Engineer: What is the target, and where is the site?

Analyst: It is a FeoA-like domain protein from Thermococci, a family associated with ferrous iron transport. The site spans its N-terminal stretch and neighboring strands and short helices. All structures and effects on binding here are computed, reflecting how a predictive model rates the interface, and none is measured.

Engineer: The target sequence is MLKLSDFIPLTMLREGETGVVVDIQSGVNARGKLLSMGITPGVRVRMIKSRKPGPVIIGIGSSKIALGWGIASKIIVRRE

The starting antibody Fv is VH: EVQLQQSGAELVRAGSSVKMSCKASGYTSTNTIMNWVKQRPGQGLEWIGYINTKKGTTKYNEKFKGKTTLTVDKSSSTAYMQLRSLTSEDSAVYFCARPRRPELLALFMYWGQGTTLTVSS VL: DIQMTQTTSSLSASLGDRVTISCRASQDIDIHLNWYQQKPDGTVKLLIYYAAILQSGVPSRFSGSGSGTDYSLTISNLEQEDIATYFCQQFYDLPVTFGGGTKLEIK

Here is the predicted structure of the unmutated complex.
């Protein structure tokens, strides 16, 4: 059963945690850029490094992706 | 852009029922959740429940079970709320509201303009 | 049910002021907190979600902060259009619940 509390901004994943992308609350240009990096609803992401301020580093499969904090905060994931 | 258009103000007698509507436009096929919220004058907002507009399944706040019935006309993308056995406590503005994504069902991204209900004795 | 308390029911401030509106939850809601603005004509819009994320189209003079049980909305450089009532809402658990609202007036 899905709990509302399982859904959080990507920036709230702790290092080593995984989540599945649910929504991207950004404009068309930013959303397209994220898609080109493989970031779209349904994709599993792993938090590698989260340090504020500064970029968030996530893993998708074997790839590592750096995102600005602002962009990362608008990606909503379901915590696993 | 998603817009929610609600039916007009209602003046009804105590003891009767009323049915109000909320029609979505600009709707994407992935957003199937419609919430309803009550606001009495000088008081806060209360969540009534939601309906899945594709399946017709509902979830109610326990406070509103027995008072409210949520339905949907799938062909017109119109959600309805019926209130029964009206009393002065039912006089309020009623909003429909919905999320961007059904998984985030209680993050009310879009709001209708509200329907004012006045219950006279 | 999770109770949401806005202890300040109304506020008066001058144009250009900075104001802070508080919201307290009866339990930890882990940033599952939204802020809504209701204009005098009754229209409602989302301002901030997940405690601190600014909704698209909302002026940057609005900001949110908090964690656990204590949250706040800050409006800097108040403008006439900010006359409204502000509600917090938890969405940590059903039934979702709202604070009682804080009505902001500009002198």

Analyst: Numbering is sequential along each chain. H: and L: mark heavy and light chain residues, and target residues have no prefix. Each mutant is built on the current lead and compared with it.

Engineer: What does H:A106->F do in CDR-H3?

Analyst: Predicted affinity decreases sharply. The alanine only grazes L4, and with phenylalanine the model cannot place the antibody reliably. The ring may be hard to accommodate in this version of the interface.

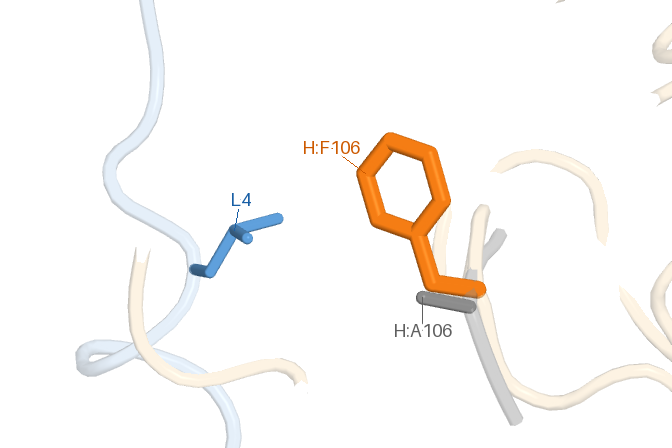
H:A106->F beside target L4, with the old side chain gray, the new one orange and target residues blue. Dashes in these pictures mark polar contacts in a single prediction; the text goes by what most predictions agree on, which may be fewer bonds.

Engineer: And L:Y92->E in CDR-L3?

Analyst: It is far inferior by the score. Tyrosine rests against S5, while glutamate leaves the binding mode uncertain. A negative charge may be unwelcome here.

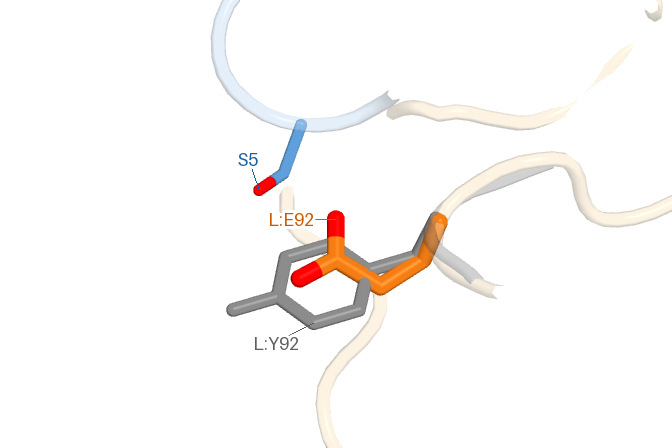
L:Y92->E with target S5.

Engineer: What about H:M34->A, H:R101->V and H:M109->Y together?

Analyst: Predicted affinity increases, making this the current lead. In CDR-H3, valine keeps the arginine's packing on D23 but gives up its hydrogen bond to the V22 backbone. H:Y109 loses a faint touch on Q25, H:R100 stops packing on D23, and position 34 in CDR-H1 has no stable contact either way. These losses don't explain the gain, and no single mutation can be credited.

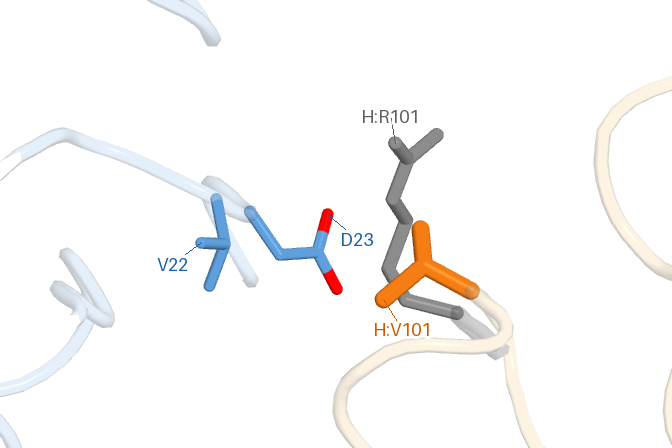
H:R101->V with target V22 and D23.

Engineer: How does L:F91->L in CDR-L3 fare?

Analyst: It is far superior by the score and is carried forward. Both side chains merely brush L4, but H:L104 now packs on V22, and L:H32 gains a hydrogen bond to the S5 backbone. Meanwhile L:Y50 leaves I8 and L:I53 leaves K74. The smaller side chain may let nearby loops settle differently.

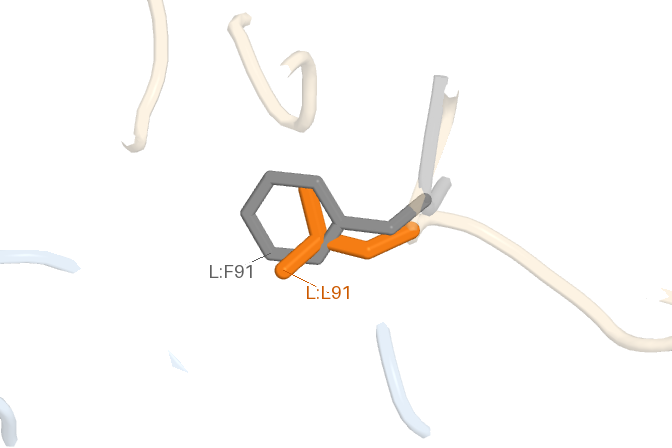
L:F91->L, with no target residue near enough to be drawn.

Engineer: What happens with H:E103->P in CDR-H3?

Analyst: Predicted affinity holds steady, so the current lead stays. Proline lies against F7 as glutamate does, suggesting that this contact needs no charge.

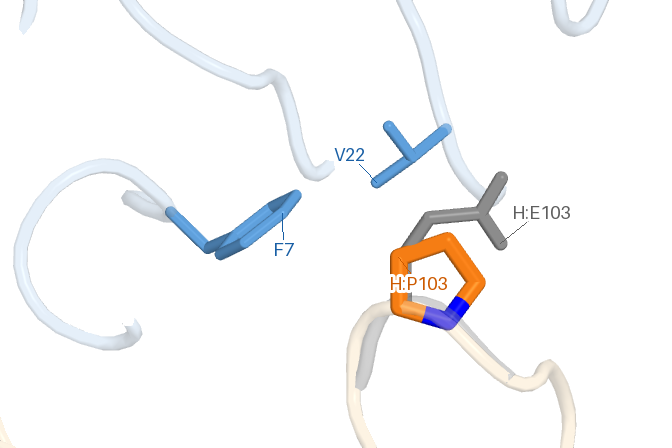
H:E103->P with target F7 and V22.

Engineer: Suppose we combine H:R100->N, L:L54->F and L:Y92->S?

Analyst: There is a large decrease in predicted affinity. Asparagine trades a salt bridge with D23 and a hydrogen bond to the I24 backbone for a hydrogen bond to D23. Serine barely reaches S5, and position 54 in CDR-L2 stays marginal to K74. The L:D30 salt bridge to R79 and the L:H32 bond to S5 also go. Losing the arginine could matter, despite its nearness to the positive R31, but its share isn't isolated.

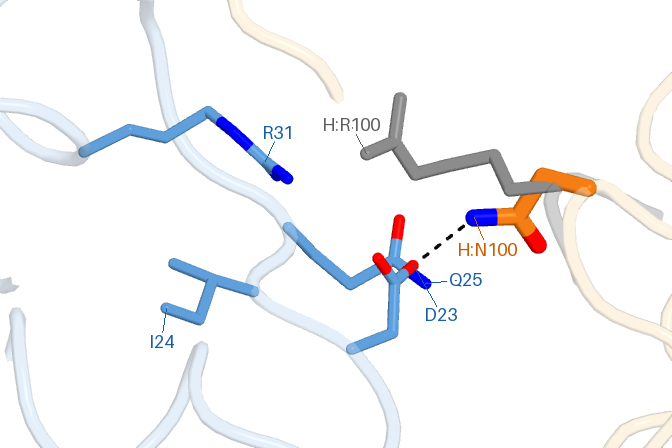
H:R100->N with target D23, I24, Q25 and R31.

Engineer: What about L:D30->S in CDR-L1?

Analyst: The score is essentially level, and the aspartate stays. Serine gives up the salt bridge with R79 and makes no lasting contact, so that ion pair appears to contribute little.

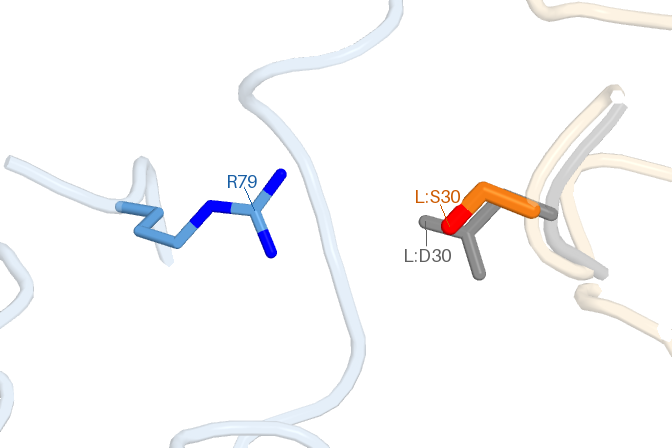
L:D30->S with target R79.

Engineer: And L:Y50->D in CDR-L2?

Analyst: Predicted affinity decreases steeply. Tyrosine covers F7, P9 and I76 and hydrogen bonds to the F7 backbone, whereas the mutant has no dependable pose. A short, charged side chain is probably a poor match for this hydrophobic patch.

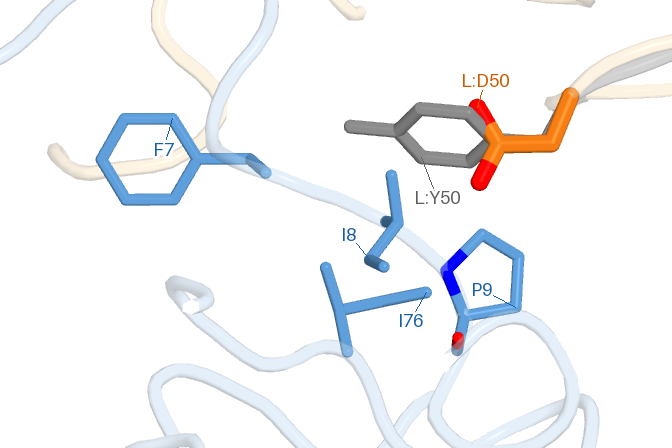
L:Y50->D laid onto the earlier design's pose, with target F7, I8, P9 and I76.

Engineer: What does L:D93->P do in CDR-L3?

Analyst: By the score, it is markedly inferior. Aspartate hardly touches L4, but with proline, contacts shift elsewhere. H:L104 leaves V22, L:H32 loses its bond to S5 and L:D30 its salt bridge, though L:Y50 picks up I8 and L:Y92 picks up L4. Proline's constrained backbone may reshape the loop.

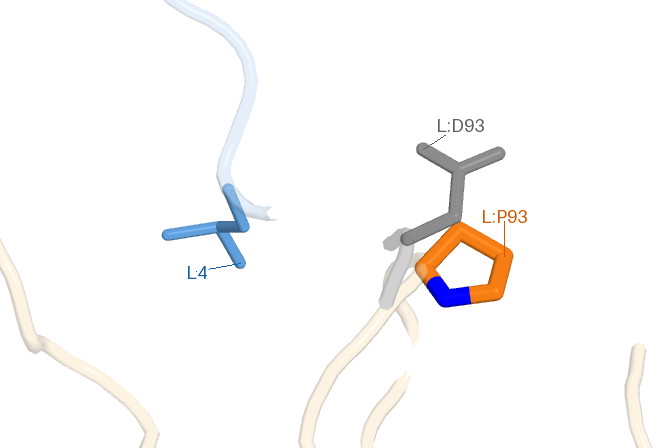
L:D93->P with target L4.

Engineer: How about L:Y49->H, L:Y50->R and L:I53->V together?

Analyst: Predicted affinity decreases greatly. In the current lead, these residues pack on Q25, the hydrophobic patch, and P9 and S73, respectively. The mutant cannot be placed with confidence. Another charge at position 50 is a plausible cause, though the other mutations may contribute.

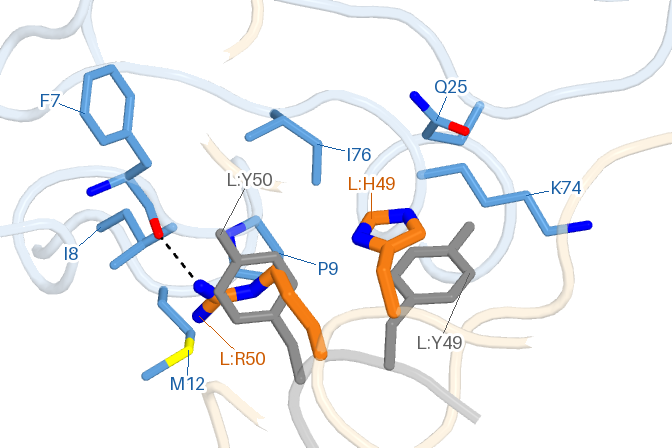
L:Y50->R and L:Y49->H with target residues including F7, P9, Q25 and I76.

Engineer: What comes of H:L104->M in CDR-H3?

Analyst: The mutant is inferior by the score. Methionine retains F7 and I76 but loses V22, while L:Y50 gains I8. Leucine's branched shape seems to fill this spot better than a flexible, unbranched chain.

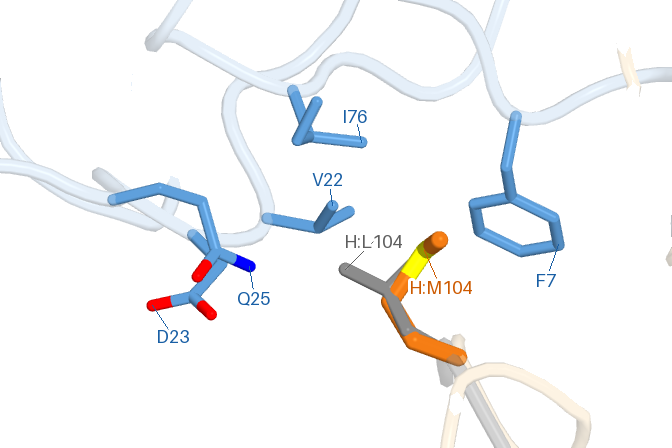
H:L104->M with target residues including F7, V22 and I76.

Engineer: And L:D93->W?

Analyst: Predicted affinity is about unchanged, so it isn't adopted. Tryptophan only skims L4, as aspartate does, and H:E103 adds packing on V22. Tolerating so different a side chain suggests that proline's trouble here lies in the backbone.

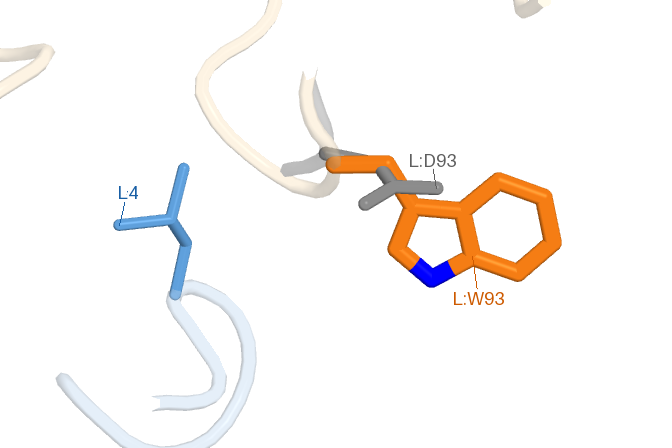
L:D93->W with target L4.

Engineer: What about the framework mutation L:Y49->T?

Analyst: Predicted affinity increases, and this becomes the current lead. Where tyrosine packs against Q25, threonine hydrogen bonds to it. H:E103 gains V22, H:L104 gains D23, L:I53 moves from P9 and S73 to K74, and the L:D30 salt bridge disappears. A small hydroxyl side chain may suit the glutamine's amide while letting its neighbors resettle.

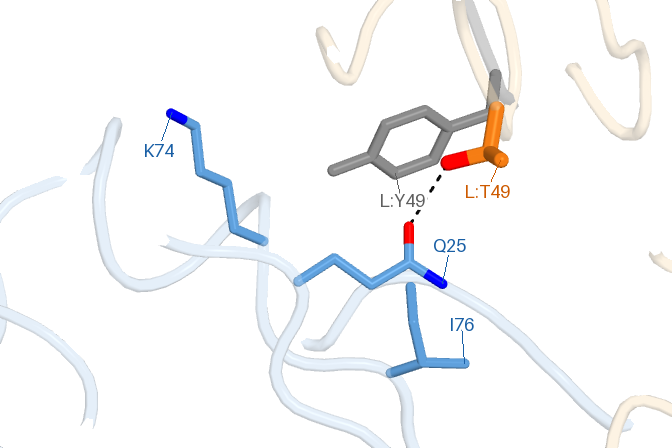
L:Y49->T with target Q25, K74 and I76.

Engineer: How does L:Y92->Q compare?

Analyst: It roughly ties by the score, leaving the current lead in place. Glutamine loses tyrosine's packing and backbone-to-backbone hydrogen bond with S5. H:R100 also loses its bond to I24, and H:E103 leaves V22. The contacts don't explain why this costs so little.

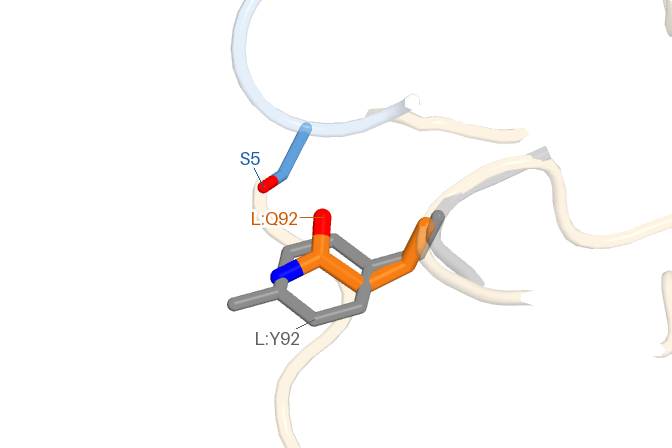
L:Y92->Q with target S5.

Engineer: What if we combine H:V101->R, H:L105->R and L:L91->N?

Analyst: Predicted affinity hardly moves, and none is kept. H:R101 regains its bond to the V22 backbone and packs on V22, D23 and P41. H:R105 swaps packing on L2 for a bond to its backbone while retaining L4, which position 91 still only grazes. H:R100 adds packing on D23, but H:L104 loses I76. Gains and losses may cancel.

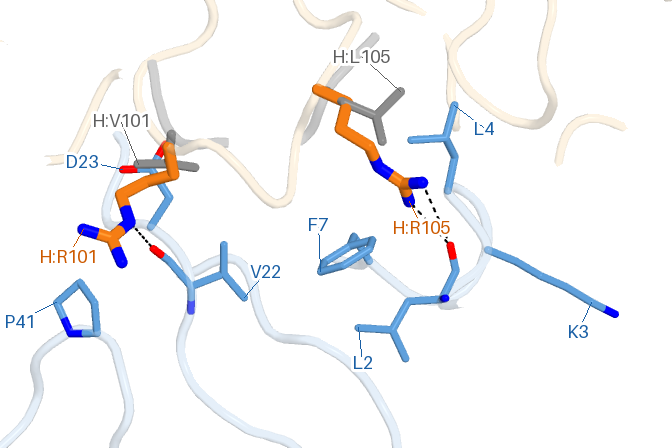
H:V101->R and H:L105->R with target residues including L2, L4, V22, D23 and P41.

Engineer: And H:L104->R with L:Y50->Q and L:Q55->F?

Analyst: That combination is far inferior by the score, and no reliable pose emerges. It replaces both the leucine and the tyrosine covering F7 and I76, and removes the hydrogen bond from L:Q55 to Q25. Polar groups on the hydrophobic patch are a likely problem, but the three effects can't be separated.

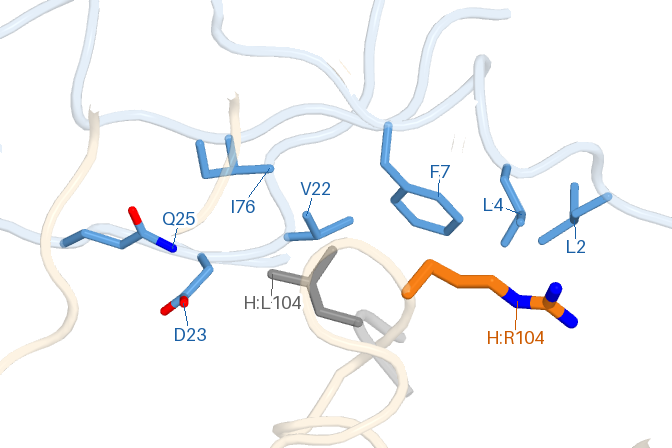
H:L104->R with target residues including F7, V22, D23 and I76.

Engineer: What does H:A106->Y do?

Analyst: Predicted affinity stays about the same, so alanine remains. Tyrosine packs on L4, but H:L105 loses that contact, H:E103 leaves F7, and L:Y92 loses its bond to S5. A ring can evidently fit, so phenylalanine's result may reflect the earlier background or its lack of a hydroxyl.

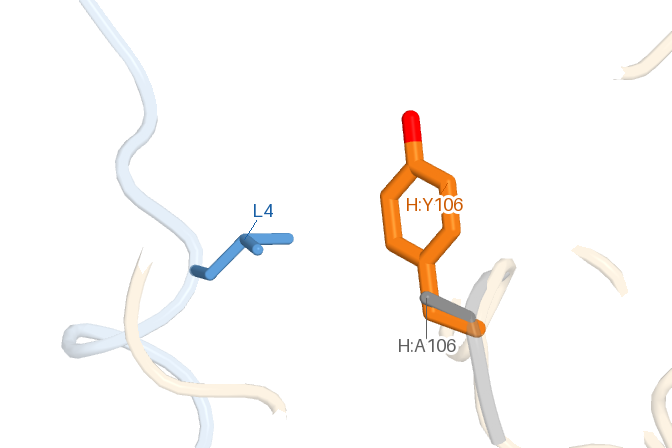
H:A106->Y with target L4.

Engineer: And L:Y92->N?

Analyst: The score shows no real difference, and tyrosine is retained. Asparagine keeps the backbone hydrogen bond with S5 without the packing. Like glutamine, it suggests the ring is dispensable in this background.

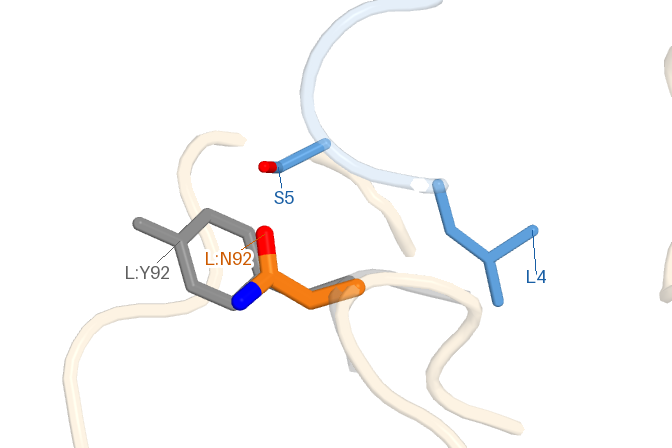
L:Y92->N with target L4 and S5.

Engineer: Which design comes out best overall?

Analyst: The one carrying H:M34->A, H:R101->V, H:M109->Y, L:F91->L and L:Y49->T. It is far superior to the start by the score, and its interface is predicted with confidence. Its sequence is VH: EVQLQQSGAELVRAGSSVKMSCKASGYTSTNTIANWVKQRPGQGLEWIGYINTKKGTTKYNEKFKGKTTLTVDKSSSTAYMQLRSLTSEDSAVYFCARPRVPELLALFYYWGQGTTLTVSS VL: DIQMTQTTSSLSASLGDRVTISCRASQDIDIHLNWYQQKPDGTVKLLITYAAILQSGVPSRFSGSGSGTDYSLTISNLEQEDIATYFCQQLYDLPVTFGGGTKLEIK

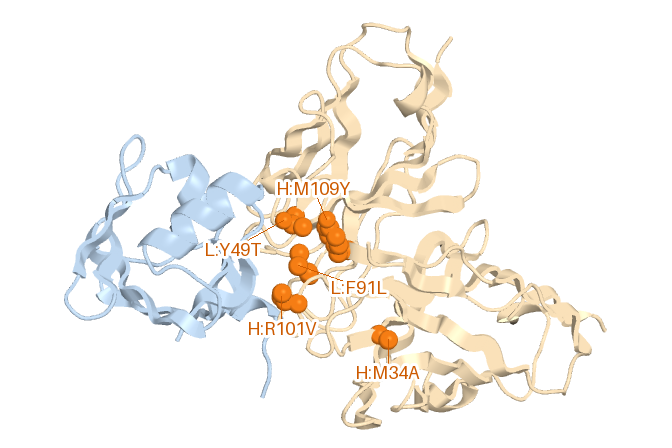
The final complex, with the target pale blue, the binder pale orange and side chains that differ from the start as orange spheres.

Engineer: So what does this target want from a binder?

Analyst: The predictions favor hydrophobic cover for F7, P9, V22 and I76, supplied by an aromatic L:Y50 and a branched H:L104. Around that core, they favor hydrogen bonding to Q25 from a small L:T49, alongside L:Q55, and leucine over phenylalanine at light chain position 91. The best design also pairs H:R100 with D23, sets L:H32 against S5 and the F7 backbone, and covers L4 with H:L105 and L:L94, though none of these is tested alone.

The salt bridge to R79 and the charge on H:E103 look optional, and neutral amides can replace L:Y92. The predictions argue against charged or small polar replacements in the core, methionine for H:L104, glutamate for L:Y92 and proline for L:D93. Extra bulk at H:A106 brings no predicted gain and can be costly.